The starting design is an antibody Fv modelled against an acyl carrier protein from Actinomycetes. Its heavy chain (HC) and light chain (LC) cover neighbouring patches of a largely helical surface.

Target: MTSAAFDEAEFRTWLIDRIATVLKRDPSAIDADTPLVDYGVDSLYALAIVDDIENHLGVAVEATMMWDYPSVAALASALADQLTAH

Starting design: VH: QVQLQQSGPELVRPGVSVKISCKGSGHTSTNYSIHWVRQSHVKSLEWIGVIPMKYGYANYNQRFKGKATMTVDKSSSTAYLELARLTSEDSAIYYCSRRRFINGVLSYYWGQGTTLTVSS VL: DIMLTQSPLSLPVSLGDQASISCRSSQGLVFGKGINLLEWYLQKPGQSPKLLIYKASNRYSGVPDRFSGSGSGTDFILKISRVEAEDLGVYYCFQLFSLPLTFGGGTKLEIK

Numbering is sequential along each chain. Binder residues carry HC or LC, and unprefixed residues are the target's. The HC loops surround Asp68 and reach along Ala73 to Asp81, while the LC meets Ser43, Leu47, Val50, Glu62 and Trp67. All structures and binding effects here come from computation, with nothing measured. Each variant is built on the best design so far, the incumbent.

## Variant 1

The mutation is leucine in place of LC Phe31, whose ring rests on Leu47, Val50 and Ala63. It likely makes a much looser binder, and no reliable pose emerges. In this setting, leucine may cover too little of the hydrophobic patch.

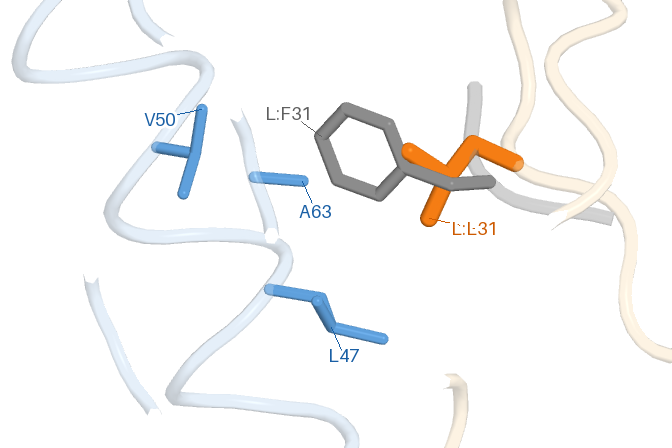
Leucine in place of LC Phe31 near Leu47, Val50 and Ala63, with the old side chain gray, the new one orange and target residues blue. In every panel, a dashed line is a polar contact in that particular model; the text goes by what most predictions agree on, which may be fewer bonds.

## Variant 2

This puts tyrosine in place of HC Ser29, valine in place of HC Tyr57, tyrosine in place of HC Phe101 and aspartate in place of HC Ser107. Respectively, the old residues graze Asp81, lie against Asp33 and Pro35, touch Glu62 and make no lasting contact. The predicted consequence is a large gain, and all four mutations carry forward.

HC Val57 and HC Tyr101 keep their predecessors' partners, while HC Tyr29 and HC Asp107 hold no steady contact. Elsewhere, HC Asn31 gains a hydrogen bond to Asp81 and HC Arg99 a salt bridge to Asp68, while HC Arg100 loses Asp81 and HC Pro52 loses Ala74. The benefit may be indirect, and no single mutation can take the credit.

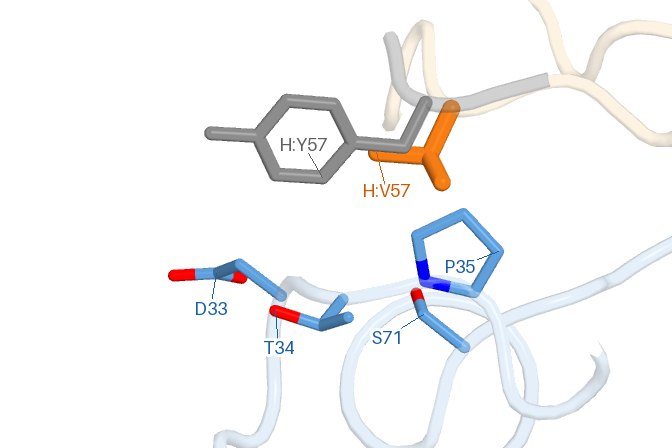
Valine in place of HC Tyr57, near Asp33, Pro35 and Ser71.

## Variant 3

Here we have threonine in place of HC Val50 (against Asp68), leucine in place of HC Val57 (against Asp33 and Pro35), valine in place of LC Leu96 and arginine in place of LC Leu99. LC Leu96 touches Thr64 and LC Leu99 touches Trp67, with backbone hydrogen bonds to Trp67 and Ser43 respectively.

The variant ranks far below the incumbent for predicted binding, and its placement is uncertain. Disturbed packing around Trp67 is one possible cause.

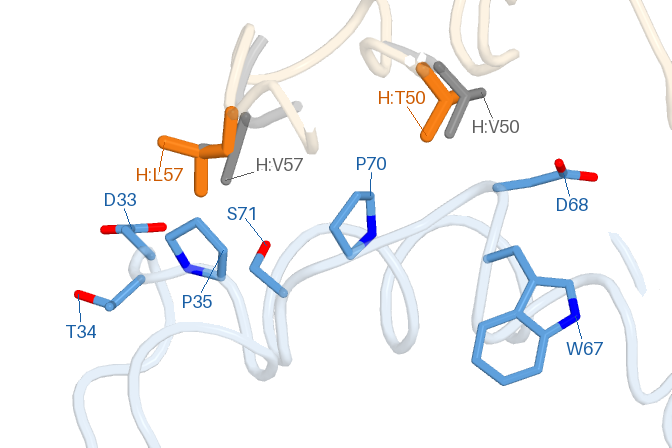
Leucine in place of HC Val57 and threonine in place of HC Val50, overlaid on the earlier pose near Pro35 and Asp68.

## Variant 4

The mutations are arginine in place of HC Tyr29 (no steady contact), phenylalanine in place of HC Tyr55, leucine in place of HC Arg99 (paired with Asp68) and lysine in place of HC Tyr101 (against Glu62). HC Tyr55 hydrogen-bonds to Arg12 and lies across Ala73, Ala74 and Ser77.

The model suggests that these strongly hinder recognition, leaving no dependable pose. Losing the hydroxyl that reaches Arg12 and the charge that meets Asp68 could both contribute.

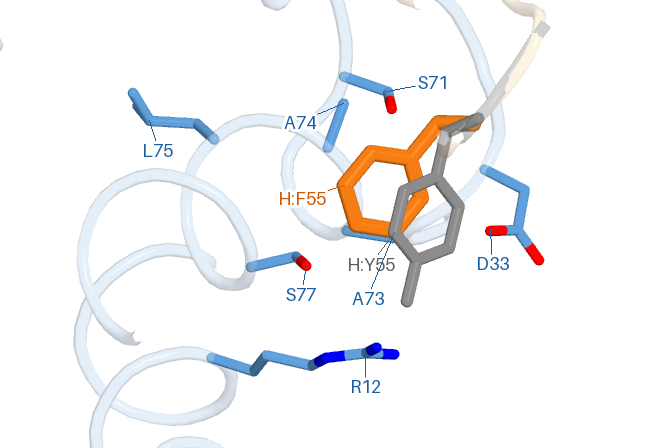
Phenylalanine in place of HC Tyr55, overlaid on the earlier pose near Arg12, Ala73, Ala74 and Ser77.

## Variant 5

This combines leucine in place of HC Asn31, valine in place of HC Tyr32 (grazing Tyr69), phenylalanine in place of LC Leu37 (grazing Ala63 and Thr64) and methionine in place of LC Phe97 (against Leu47). HC Asn31 hydrogen-bonds to Ser77 and Asp81 and, through its backbone, to Tyr69.

Predicted affinity falls sharply, and the complex is unresolved. Leucine cannot reproduce asparagine's side-chain hydrogen bonds, which makes it one suspect.

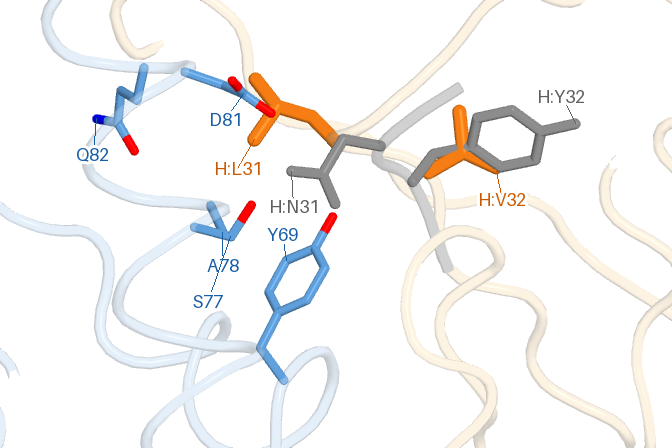
Leucine in place of HC Asn31 and valine in place of HC Tyr32, near Tyr69, Ser77 and Asp81.

## Variant 6

The sole change is glutamate in place of HC Lys54, which hydrogen-bonds to Ser77. The computed verdict is strongly destabilizing for binding, with no trustworthy pose. Glutamate removes a hydrogen-bond donor and adds negative charge facing an acidic target, and either could hurt.

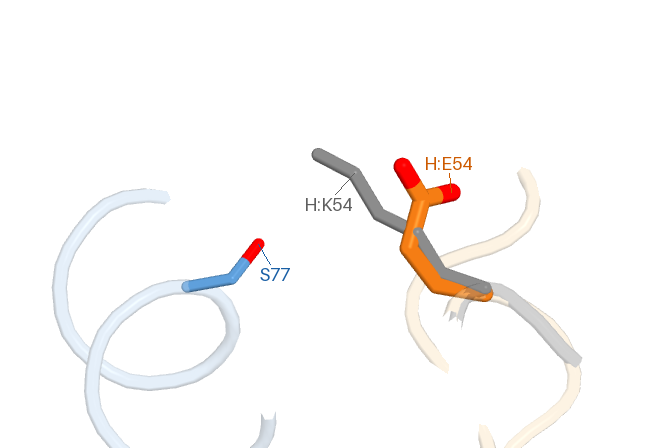
Glutamate in place of HC Lys54, beside Ser77.

## Variant 7

Next is aspartate in place of HC Tyr55, the residue spanning Arg12, Ala73, Ala74 and Ser77. This is expected to loosen binding greatly, and the model cannot place the binder with confidence. Aspartate might seem a good partner for Arg12, but it is probably too short and leaves the alanines uncovered.

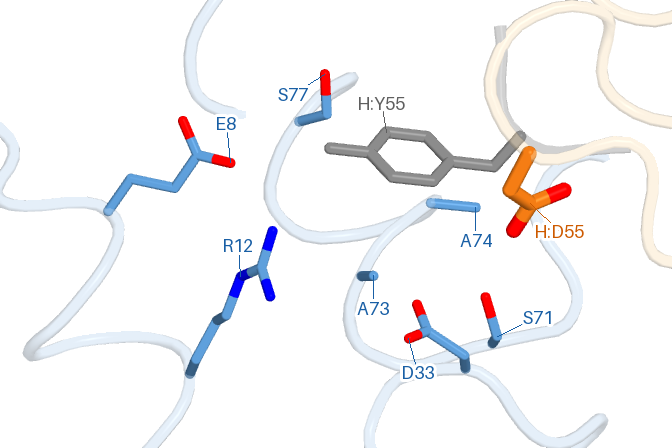
Aspartate in place of HC Tyr55, overlaid on the earlier pose near Arg12, Ala73, Ala74 and Ser77.

## Variant 8

This has tyrosine in place of HC Asn31, histidine in place of HC Arg99, leucine in place of LC Phe97 and glycine in place of LC Ser98. The originals engage Tyr69, Ser77 and Asp81, then Asp68, Leu47 and Ser43 respectively.

Complex formation suffers a large predicted loss, and no clear pose remains. Several polar contacts are at risk together, so the cause cannot be isolated.

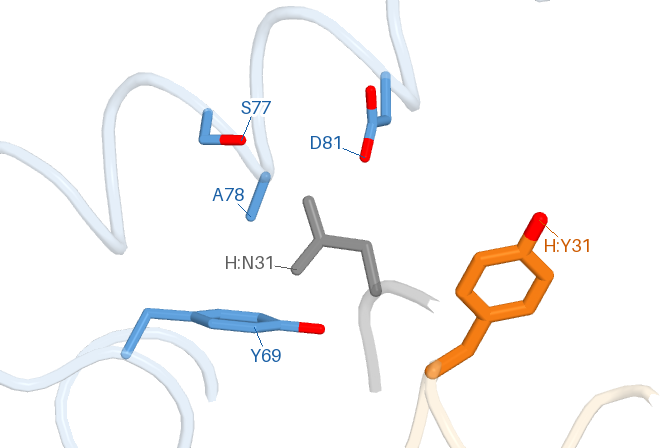
Tyrosine in place of HC Asn31, near Tyr69, Ser77 and Asp81.

## Variant 9

The mutation is phenylalanine in place of LC Leu99, which sits against Trp67 and makes a backbone hydrogen bond to Ser43. In predicted binding it ranks well below the incumbent.

The ring keeps both contacts and also presses on Ser43, but the binder shifts. HC Ser33, HC His35 and HC Pro52 gain contacts around Trp67 and Asp68, while HC Asn31 loses its hydrogen bonds to Tyr69 and Ser77. Extra bulk on the LC side apparently costs contacts on the HC side.

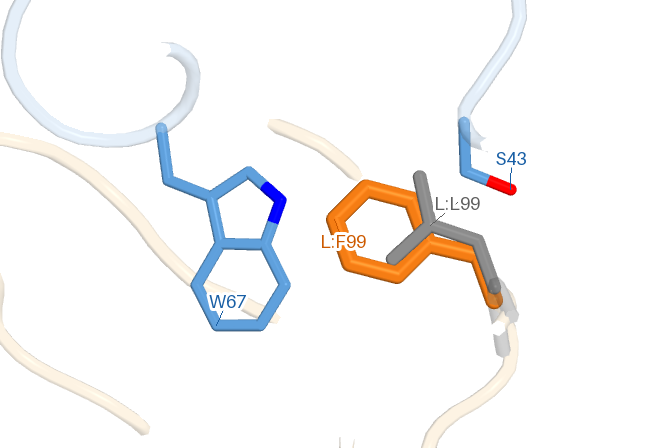
Phenylalanine in place of LC Leu99 near Ser43 and Trp67, with the old binder overlaid on the new pose.

## Variant 10

Here are asparagine in place of HC Tyr29 (no steady contact), leucine in place of HC Asn31 (bonded to Tyr69, Ser77 and Asp81), tyrosine in place of HC Ser33 (bonded to the Asp68 backbone) and tyrosine in place of LC Phe31 (against Leu47, Val50, Asp51 and Ala63).

The model suggests badly impaired recognition and settles on no pose. Crowding at Asp68 and lost hydrogen bonds are plausible causes.

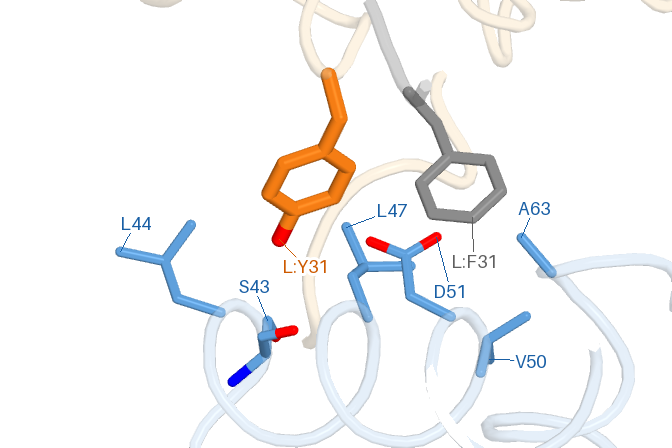
Tyrosine in place of LC Phe31, overlaid on the earlier pose near Leu47, Val50, Asp51 and Ala63.

## Variant 11

This uses serine in place of HC Asn31 (bonded to Tyr69, Ser77 and Asp81), alanine in place of HC Pro52 (against Tyr69 and Pro70), leucine in place of LC Phe31 (on the Leu47 patch) and isoleucine in place of LC Leu37 (grazing Ala63 and Thr64). Predicted affinity is roughly preserved, and the incumbent stays.

HC Ser31 still hydrogen-bonds to Ser77, LC Leu31 retains only Leu47, and HC Ala52 and LC Ile37 touch lightly. New contacts may compensate: HC Val57 meets Pro70, and LC Lys33 forms a salt bridge with Glu54. The leucine that fared poorly alone in variant 1 is thus tolerated in a different background.

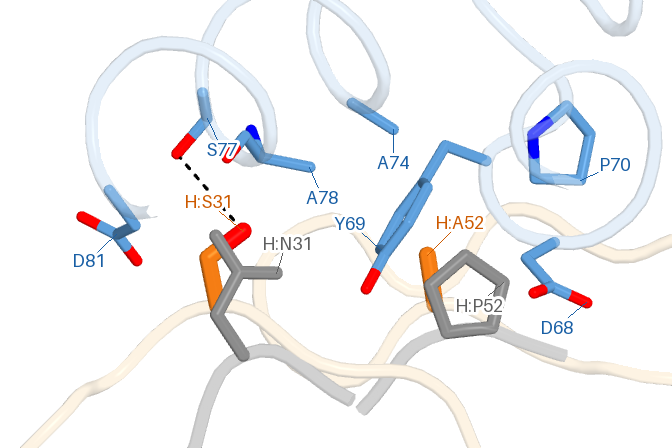
Serine in place of HC Asn31 and alanine in place of HC Pro52, near Tyr69, Pro70, Ser77 and Asp81.

## Variant 12

The set is glycine in place of HC Tyr32 (grazing Tyr69), threonine in place of HC Ser33 (bonded to Asp68), tryptophan in place of LC Phe97 (against Leu47) and alanine in place of LC Ser98 (bonded to Ser43).

It is computed to destabilize the complex severely, with the pose left in doubt. Glycine may loosen the HC loop, and alanine lacks a hydroxyl for Ser43, but neither is tested alone.

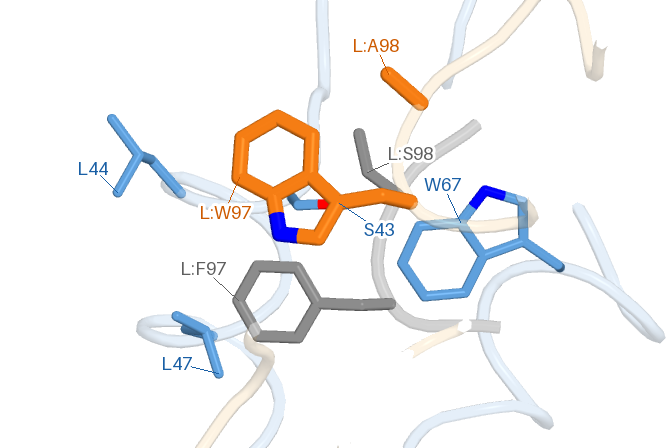
Tryptophan in place of LC Phe97 and alanine in place of LC Ser98, near Ser43, Leu47 and Trp67.

## Variant 13

This brings histidine in place of HC Tyr29 (no steady contact), aspartate in place of HC Tyr55 (spanning Arg12 to Ser77), serine in place of LC Lys55 (salt-bridged to Glu62) and phenylalanine in place of LC Leu99 (at Ser43 and Trp67).

The likely result is a far looser binder, without a credible pose. The aspartate and phenylalanine each fared poorly alone, and nothing here appears to rescue them.

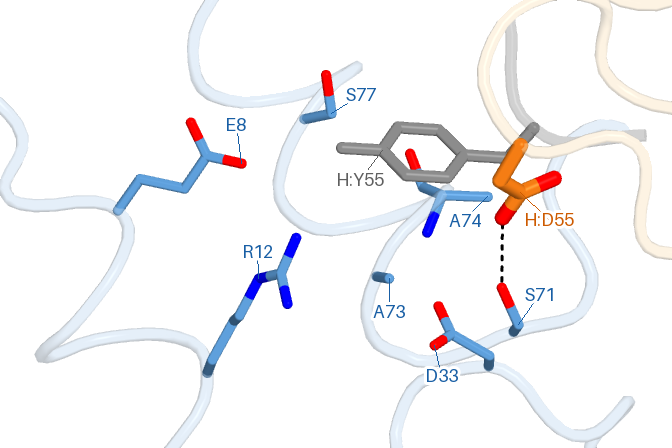
Aspartate in place of HC Tyr55, near Arg12, Ala73, Ala74 and Ser77.

## Variant 14

The mutation is tryptophan in place of LC Leu101, which only brushes Trp67. The prediction is a large loss in complex formation, with uncertain geometry. A light contact need not mean spare room, and the indole may simply not fit.

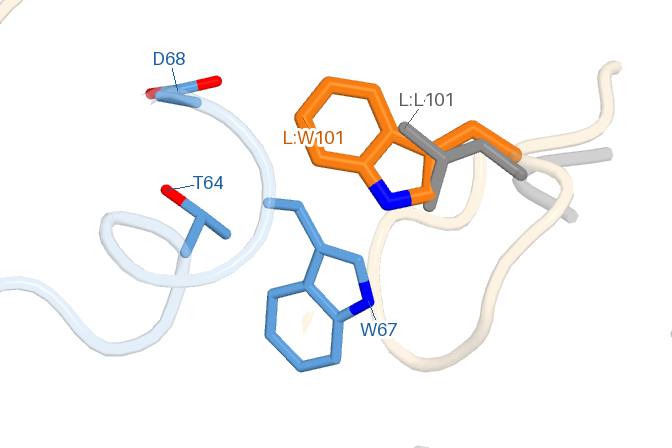
Tryptophan in place of LC Leu101, near Thr64, Trp67 and Asp68.

## Variant 15

Now consider serine in place of LC Leu37, which grazes Ala63 and Thr64. It ranks far lower than the incumbent for modelled binding and yields no reliable pose. Such faint contacts hardly explain this. Since isoleucine was tolerated in variant 11, an aliphatic side chain of this size may support the loop.

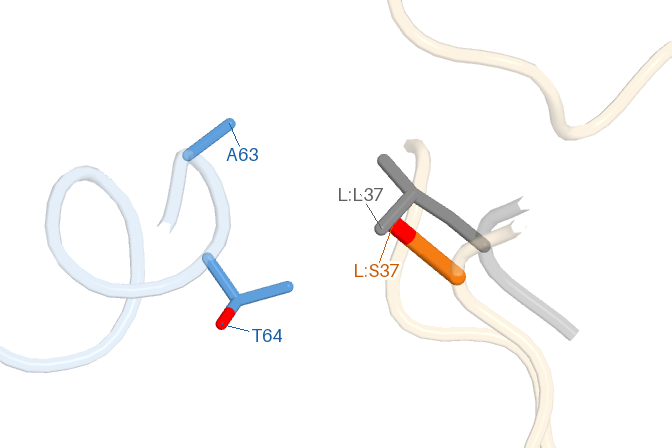
Serine in place of LC Leu37, near Ala63 and Thr64.

## Variant 16

This puts isoleucine in place of LC Lys55, the salt-bridge partner of Glu62. The model suggests much poorer recognition and cannot place the binder securely. Isoleucine offers the carboxylate no countercharge, so the lost salt bridge is the likely cause.

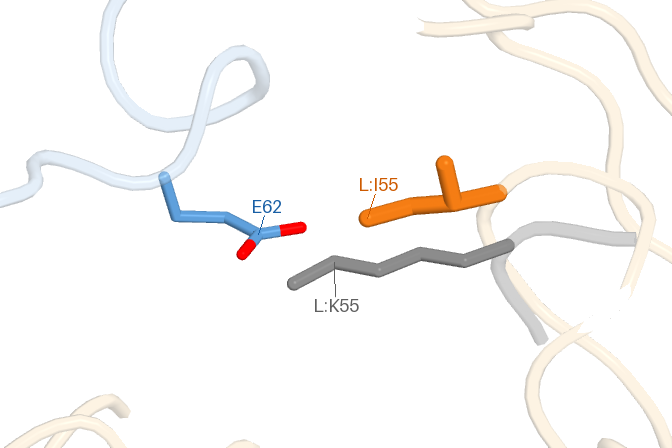
Isoleucine in place of LC Lys55, beside Glu62.

## Variant 17

The change is proline in place of HC Gly56, which has no lasting target contact. Predicted affinity climbs steeply, and this becomes the incumbent. Proline makes no steady contact either, so direct interactions do not explain the gain. It may stiffen CDR-H2 in a shape that presents HC Lys54, HC Tyr55 and HC Val57 well.

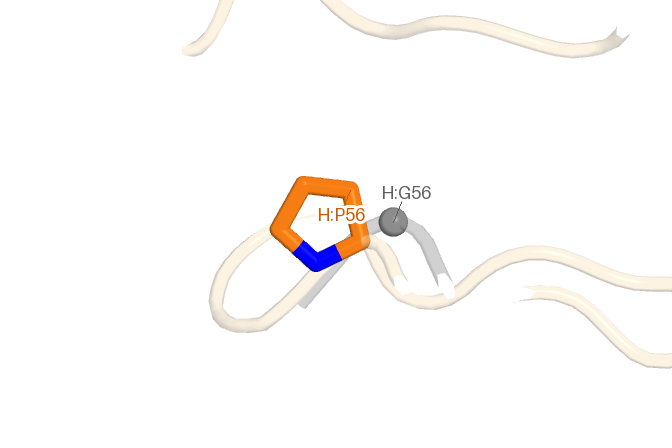
Proline in place of HC Gly56, with no target residue close enough to draw.

## Variant 18

This has tyrosine in place of HC Val57 (against Pro35 and Ser71), arginine in place of HC Tyr101 (against Glu62), alanine in place of LC Leu37 (grazing Ala63 and Thr64) and arginine in place of LC Leu96 (against Thr64, backbone-bonded to Trp67). The computed effect on binding is strongly destabilizing.

HC Arg101 forms a salt bridge with Glu62 and LC Arg96 adds one with Asp68, while HC Tyr57 moves to Asp33 and LC Ala37 just reaches Thr64. However, the pose shifts: HC Ser33 loses packing against Asp68, HC Pro52 loses Tyr69, and HC Asn59 loses its bond to the Trp67 backbone. The new charge pairs apparently cannot make up for the poorer fit.

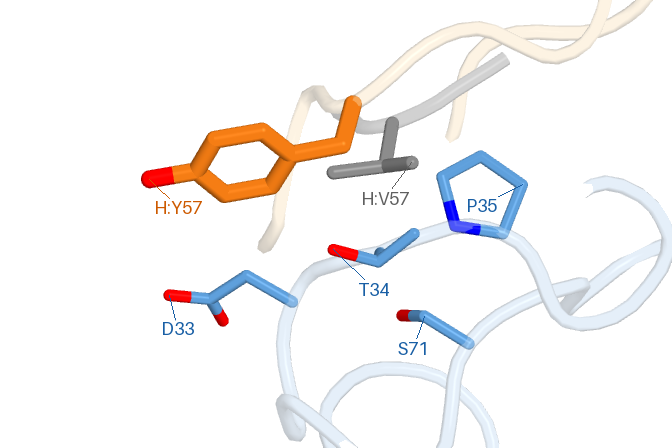
Tyrosine in place of HC Val57, near Asp33, Pro35 and Ser71.

## What the target wants

The best design is variant 17, which adds HC Pro56 to the four mutations of variant 2. Its predicted binding is far better than the start's, and its interface is confidently modelled.

Final design: VH: QVQLQQSGPELVRPGVSVKISCKGSGHTYTNYSIHWVRQSHVKSLEWIGVIPMKYPVANYNQRFKGKATMTVDKSSSTAYLELARLTSEDSAIYYCSRRRYINGVLDYYWGQGTTLTVSS VL: DIMLTQSPLSLPVSLGDQASISCRSSQGLVFGKGINLLEWYLQKPGQSPKLLIYKASNRYSGVPDRFSGSGSGTDFILKISRVEAEDLGVYYCFQLFSLPLTFGGGTKLEIK

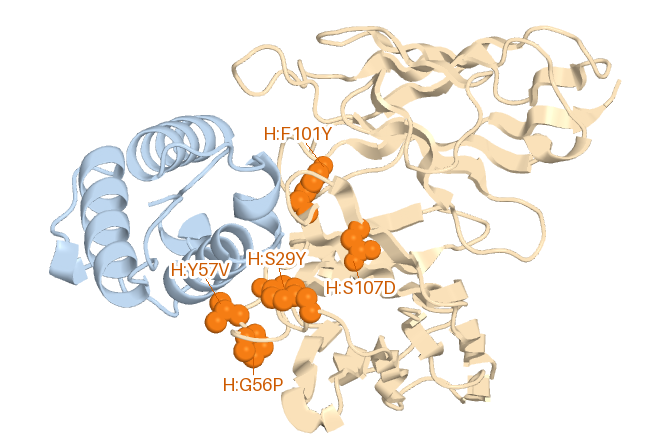
The final complex, with the target pale blue, the binder pale orange and side chains that differ from the start as orange spheres.

On the HC side, the predictions favor compact polar residues: HC Ser33 and HC His35 at Asp68, and asparagine (or possibly serine) at HC 31 for Ser77. HC Tyr29 also hydrogen-bonds to Asp81 in the final model. In CDR-H2 they favor HC Lys54 at Ser77, the HC Tyr55 ring over Ala73 and Ala74, and proline at HC 56.

On the LC side, they favor LC Lys55 opposite Glu62, a hydrophobic residue at LC 31 (most safely phenylalanine) over Leu47 and Val50, and leucine-sized side chains at LC 37, 96, 99 and 101 around Thr64 and Trp67.

They argue against acids at HC 54 or 55, larger aromatics beside Trp67, removing the charge at LC 55, and adding salt bridges at the expense of the existing fit.